Exploring a nanobody interface with a bacterial DUF2949 domain-containing protein

The target, a bacterial DUF2949 domain-containing protein or one domain of it: MNNYVSREMIIYLFNVLGLDESTIELGIKLSLKNNTPLPILLWSYGMLTIEELDKLYSFLFQKMD

The starting binder, a nanobody: QVQLQESGGGSVQPGGSLTLSCAASGYDFFFHAMGWFRQAPGKENEGVAAISMLGSSTTYADSVKGRFTISRDNAKDTVYLRMNSLKPEDTAIYYCASGLLSGSSLEGYKYWGQGTQVTVSS

Predicted complex (target, then binder):
Amino acid sequence: MNNYVSREMIIYLFNVLGLDESTIELGIKLSLKNNTPLPILLWSYGMLTIEELDKLYSFLFQKMD
Amino acid sequence: QVQLQESGGGSVQPGGSLTLSCAASGYDFFFHAMGWFRQAPGKENEGVAAISMLGSSTTYADSVKGRFTISRDNAKDTVYLRMNSLKPEDTAIYYCASGLLSGSSLEGYKYWGQGTQVTVSS
């Protein structure tokens, strides 16, 4: 996809944070349109809490190691 | 570059079964919803089935509900349409399509295959 959206983000959002797939799909569309990282965009629209955002980025940083 | 390659079409008798496959390449299949569309001679293109990116949502045209099943294999970048209890009115060219949001509307799908013929006749 691009630098703003990854498989790992989507899998975590769906399987761990329990977001509806339709919400994730809309978020991907908006992320690409606005050139904004998907987690930040979802948080900014109220679709993630700050706690959920922190959990997601903590997960992604662990995967980088 | 981007290719959607349909296969599995052919001729069958009424009541028969076929499974269509659509292999995707040249783009990141995982992020796309997939759909099957069909066009019979003299008719408008119609949506047959659609499946969301993760496979948690499927939709079907009323005319095929209970007979057709869409599925996808993200490890193989392939979408399938299992067609059972085929009727002469299912005769059409079937197209695979790919887009970021699932639905029955043609405008939501960016990539299209060349189509595969399904013929149901005695």

Numbering runs sequentially along each chain, without an antibody scheme. Every structure and binding effect described here is computed rather than measured.

The site is mostly helical. The target offers hydrophobic Ile10, Ile11, Phe14, Ile24, Ile28 and Leu32 among charged Arg7, Glu21, Glu25 and Lys29, with Met1, Val5 and Ser6 in loop regions. In the starting binder's first binding loop, CDR1, Asp28 forms a salt bridge with target Arg7, while Phe30 and Phe31 rest against target Arg7 and Ile10. In CDR2, Ser52, Met53, Leu54 and Ser56 surround target Glu21. In CDR3, Leu101 lies against target Glu25.

Every replacement is in the binder, and each mutant is built on and compared with the baseline, the best design so far.

1. Phe31→Tyr + Ala33→Ser scores above the starting design. Tyr31 keeps the packing against target Met1 and Ile10 and adds hydrogen bonds to the backbone of Met1 and Arg7. Binder Leu101 also gains contact with target Ile28. Position 33 has no stable contact either way, so tyrosine is the likelier contributor, though neither replacement is isolated. Both enter the baseline.

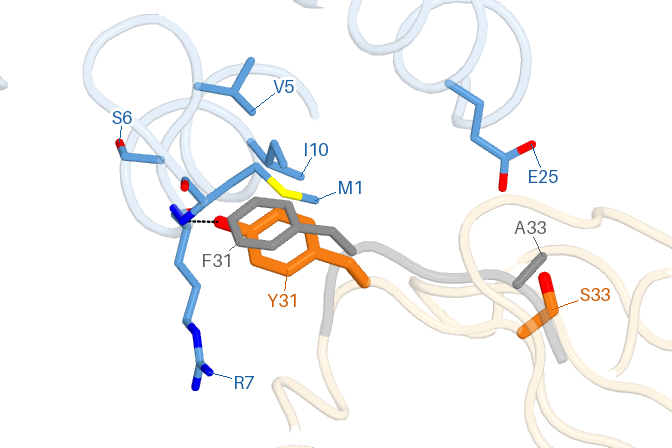
Phe31→Tyr + Ala33→Ser near target Met1, Arg7, Ile10 and Glu25, with old side chains gray, new ones orange and target residues blue. These views use one predicted model apiece and draw its polar contacts as dashes; some don't hold up in repeat predictions, and the text doesn't count them.

2. Tyr31→Arg + Ser52→Arg scores far below the baseline. The mutant cannot be placed reliably, so its contacts are unknown. It gives up the ring against target Met1 and Ile10 and the serine that hydrogen-bonds to target Glu21. Arginine complements glutamate in charge, but may be too long here.

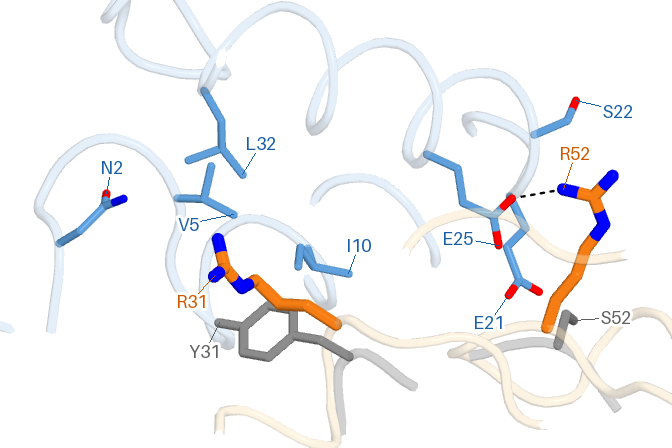
Tyr31→Arg + Ser52→Arg, with target residues including Val5, Ile10, Glu21 and Glu25.

3. Leu100→Arg scores about level with the baseline and is not kept. Leucine only grazes target Met1, and arginine finds no lasting partner, suggesting there is little to lose. Binder Leu101 slips off target Lys29 without evident cost.

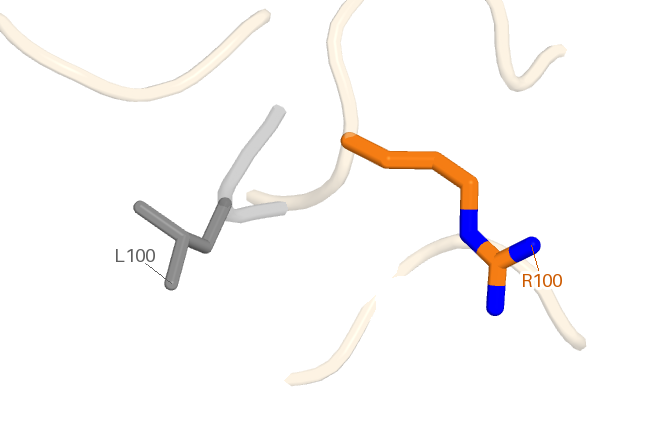
Leu100→Arg, with the old binder overlaid on the new pose and no target residue near enough to draw.

4. With Phe30→Tyr, the design scores below the baseline. The ring stays against target Arg7 and Ile10, trades Ile11 for Ser6 and hydrogen-bonds to the Val5 backbone. The binder shifts, however: its Tyr31 leaves target Met1 and the Arg7 backbone for Val5, Ile28 and Leu32, and its Asp28 loses the salt bridge. These losses may outweigh the new contacts.

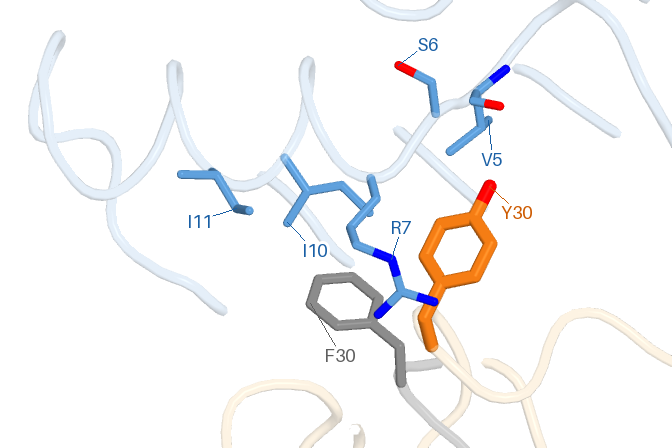
Phe30→Tyr beside target Val5, Ser6, Arg7, Ile10 and Ile11.

5. Tyr31→Ser + Ser57→Asp lands far below the baseline, with no dependable binding geometry. Serine is probably too small to cover target Met1 and Ile10 as tyrosine does. Binder Ser57 brushes target Glu21, so aspartate there could add charge repulsion. Either replacement might be responsible.

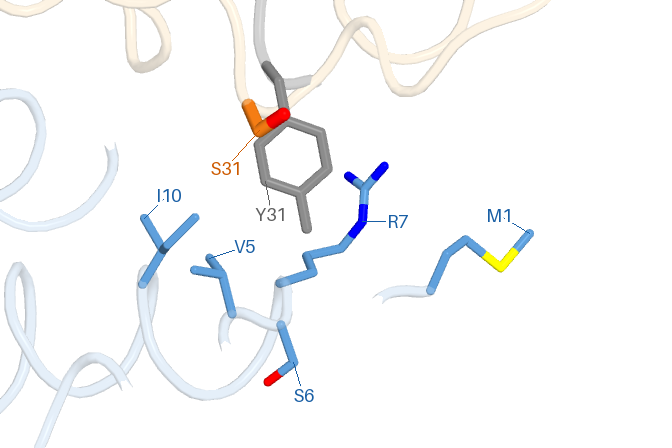
Tyr31→Ser with target Met1, Val5, Ser6, Arg7 and Ile10.

6. Ser56→Phe scores far below the baseline. The serine touches target Phe14 and Glu21, hydrogen-bonding to the glutamate through both backbone and side chain. The mutant's placement is uncertain, but phenylalanine lacks the hydroxyl and may crowd this spot.

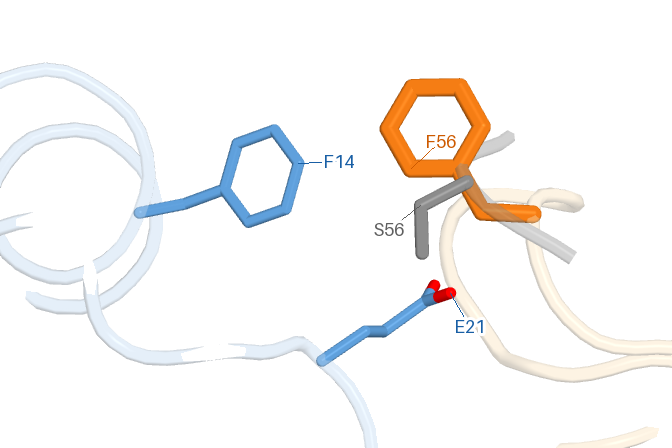
Ser56→Phe next to target Phe14 and Glu21.

7. Ser56→Val also falls far below the baseline, again without a trustworthy pose. Valine is much smaller than phenylalanine, so a bulky ring cannot be the whole explanation. Neither side chain can hydrogen-bond to target Glu21, which points to the serine hydroxyl as the important feature.

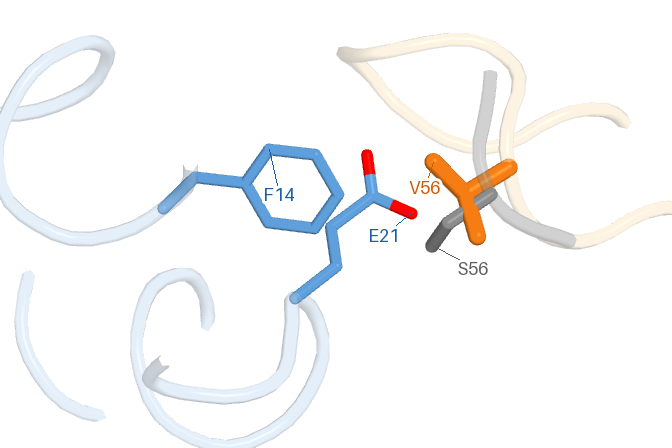
Ser56→Val next to target Phe14 and Glu21.

8. Leu100→Phe scores far above the baseline and is carried forward. Where leucine only skims target Met1, phenylalanine settles against target Leu32. The broad ring plausibly covers a hydrophobic patch that neither leucine nor arginine engages.

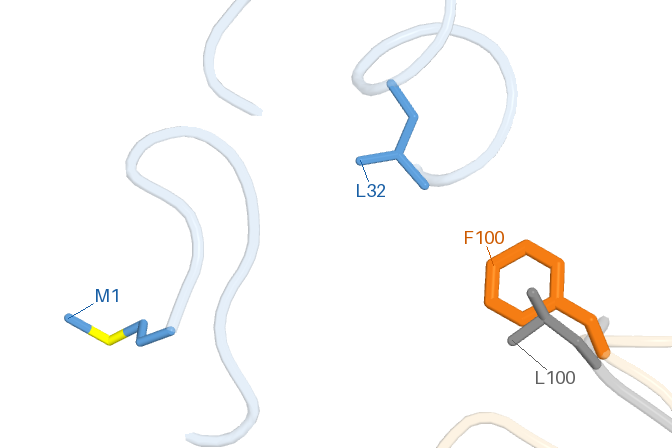
Leu100→Phe with target Met1 and Leu32.

9. Leu54→His + Ser102→His comes in far below the baseline and yields no reliable complex. Binder Leu54 normally nestles against target Ile10, Phe14 and Glu21, while binder Ser102 hydrogen-bonds to target Glu25. Histidine may be a poor match in shape and polarity at either place, and the two effects cannot be separated.

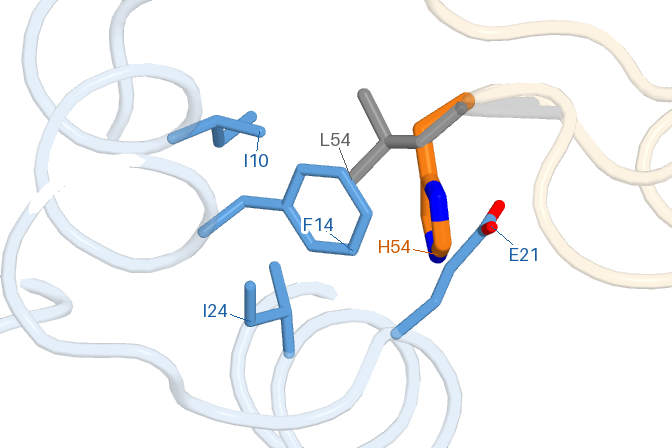
Leu54→His overlaid on the earlier pose, with target Ile10, Phe14, Glu21 and Ile24.

10. Phe30→Tyr + Gly55→Lys scores far below the baseline. Tyr30 retains target Arg7 and Ile10 but loses Ile11, and Lys55, like the glycine, hardly reaches target Glu21. These modest changes do not explain so large a drop. Glycine may allow a CDR2 turn that lysine strains.

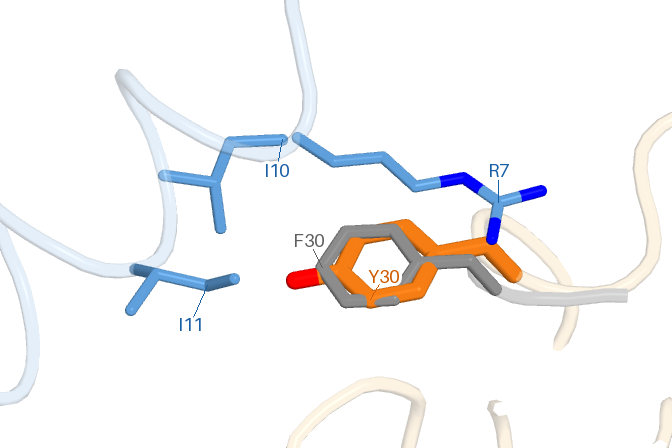
Phe30→Tyr beside target Arg7, Ile10 and Ile11.

11. Lys110→Asp scores above the baseline and becomes part of it. Neither residue keeps any contact with the target, so the interface offers no direct explanation. The charge reversal might influence CDR3 shape or longer-range electrostatics.

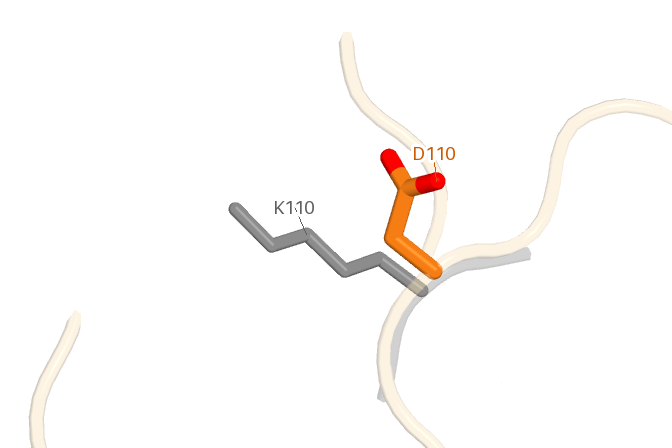
Lys110→Asp, with no target residue close enough to show.

12. For Ser56→Asp + Leu101→Tyr, the result is far below the baseline. Asp56 keeps the backbone hydrogen bond to target Glu21, but loses the side-chain bond and brings two negative charges together. Leu101 lies across target Glu25, Ile28 and Lys29, with a backbone hydrogen bond to Lys29, whereas Tyr101 merely grazes Glu25 and Lys29. Both replacements plausibly hurt.

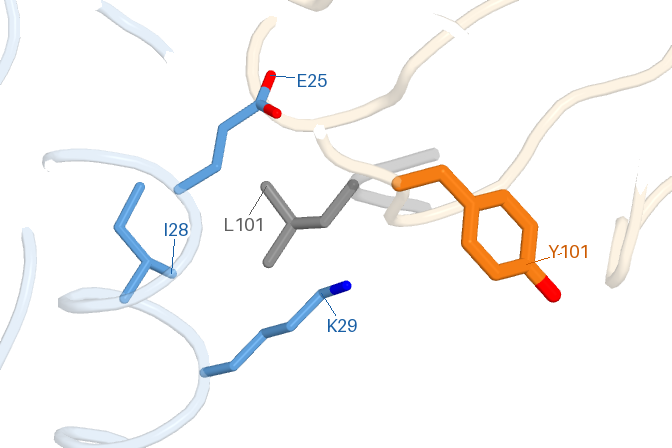
Leu101→Tyr with target Glu25, Ile28 and Lys29.

13. Asp28→Leu + Gly55→Pro scores far below the baseline, leaving the pose unresolved. Leucine cannot form the salt bridge to target Arg7, and proline restricts the backbone within the loop that holds target Glu21. Either could account for the decline.

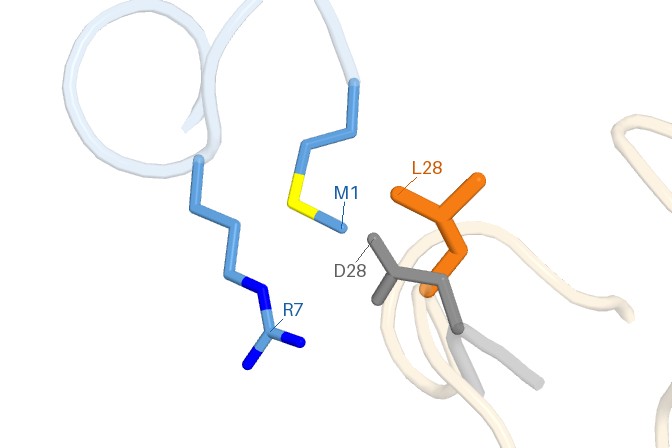
Asp28→Leu overlaid on the earlier pose, with target Met1 and Arg7.

14. Leu54→Tyr drops the design far below the baseline. No credible placement emerges to compare with leucine's packing against target Ile10 and Phe14 and its backbone hydrogen bond to Glu21. This single replacement shows that position 54 is itself sensitive, probably because the patch suits leucine's compact, nonpolar shape.

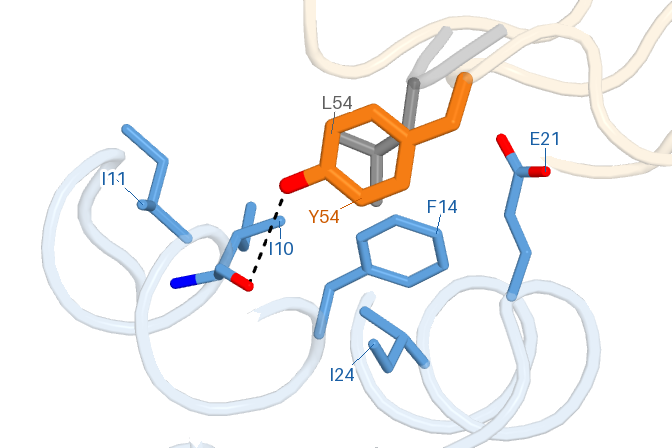
Leu54→Tyr among target Ile10, Ile11, Phe14, Glu21 and Ile24.

15. Phe30→Tyr, now on a baseline carrying Phe100 and Asp110, scores below it. Both rings contact target Arg7 and Ile10, so the contacts leave the difference unexplained. The repeated result suggests that the shift in mutant 4 is not the only cost of the added hydroxyl.

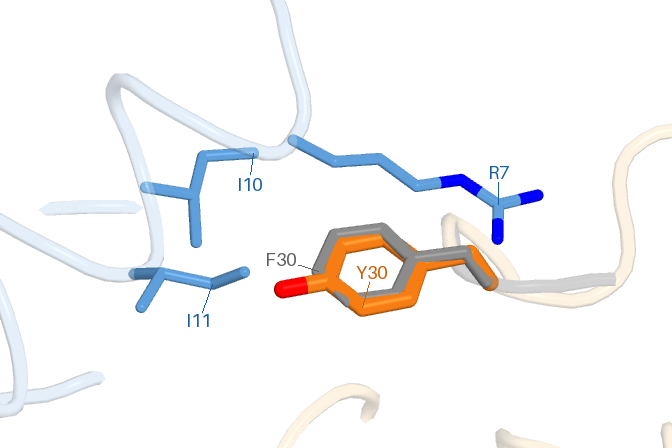
Phe30→Tyr with target Arg7, Ile10 and Ile11.

16. Tyr31→Trp + Ser33→Asn scores far below the baseline. Tryptophan adds packing against target Val5 and Ser6, and Asn33 turns a marginal contact with target Glu25 into a hydrogen bond. However, position 31 loses its bond to the target Arg7 backbone, and binder Met53 leaves target Ile28. The added contacts apparently do not compensate.

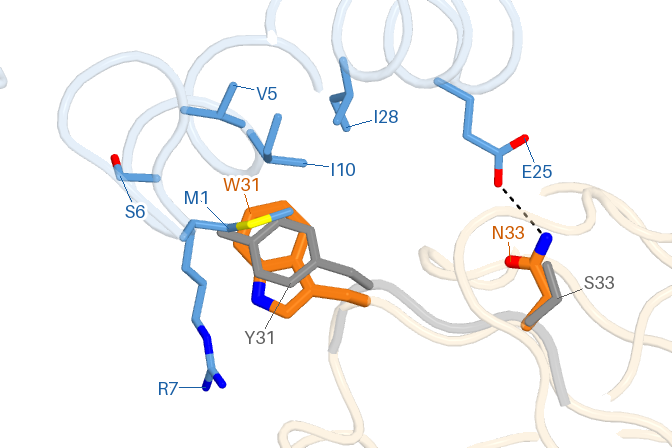
Tyr31→Trp + Ser33→Asn, with target residues including Met1, Arg7, Ile10, Glu25 and Ile28.

17. Leu54→Arg + Ser102→Trp ends up far below the baseline, and its position on the target is uncertain. Arginine would bring charge to hydrophobic target Ile10 and Phe14, a cost that nearby Glu21 may not offset. Tryptophan adds considerable bulk where serine now only brushes target Glu25, and could share the blame.

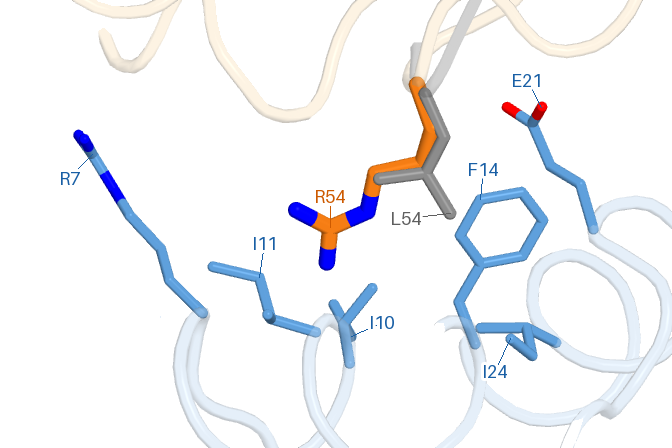
Leu54→Arg overlaid on the earlier pose, with target residues including Ile10, Phe14 and Glu21.

18. Leu54→Asn + Gly103→Glu scores far below the baseline, with no convincing pose. Asparagine is close to leucine in size but polar, so it probably suits target Ile10 and Phe14 poorly. Binder Gly103 hydrogen-bonds through its backbone to target Glu25, which a glutamate could repel. The mutant does not distinguish these causes.

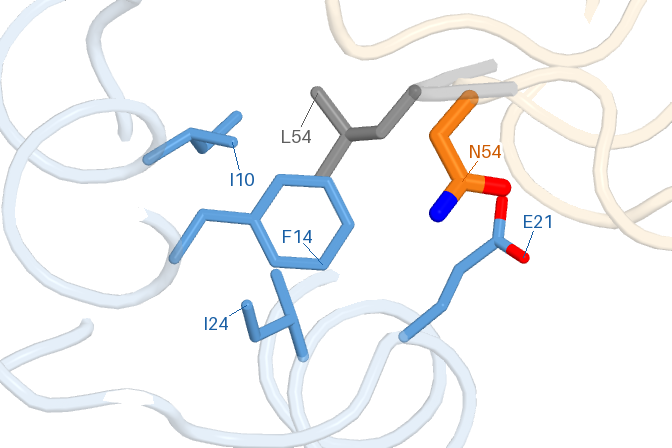
Leu54→Asn with target Ile10, Phe14, Glu21 and Ile24.

The best design overall is mutant 11, which carries Phe31→Tyr + Ala33→Ser + Leu100→Phe + Lys110→Asp. It scores far above the start, and its interface is predicted with moderate confidence.

Its sequence: QVQLQESGGGSVQPGGSLTLSCAASGYDFFYHSMGWFRQAPGKENEGVAAISMLGSSTTYADSVKGRFTISRDNAKDTVYLRMNSLKPEDTAIYYCASGFLSGSSLEGYDYWGQGTQVTVSS

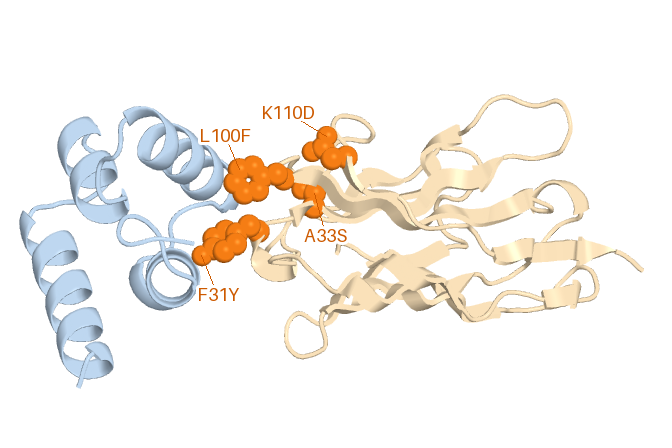
The whole final complex, with the target pale blue, the binder pale orange and side chains that differ from the start as orange spheres.

Against this target, the predictions favor a binder that surrounds target Glu21 with hydrogen bonds and covers the neighboring hydrophobic surface. In CDR2, that means small hydroxyl side chains at 52 and 56, leucine at 54 against target Ile10 and Phe14, and Met53 against target Ile28. Single replacements give the clearest support for Leu54 and Ser56.

In CDR1, the favored arrangement has Asp28 paired with target Arg7, phenylalanine at 30, and tyrosine at 31 to combine packing with a bond to the target backbone. In CDR3, it has an aromatic ring at 100 against target Leu32, leucine at 101 across target Glu25, Ile28 and Lys29, and the Gly103 backbone bonded to target Glu25. Aspartate is preferred to lysine at 110, for reasons the contacts do not reveal.

The predictions argue against hydrophobic side chains at binder position 56 and tyrosine at 30 or 54. More tentatively, since the evidence comes from paired replacements, they also disfavor other polar residues at 54, acidic residues beside target Glu21 or Glu25, and the loss of binder Tyr31 or Gly55.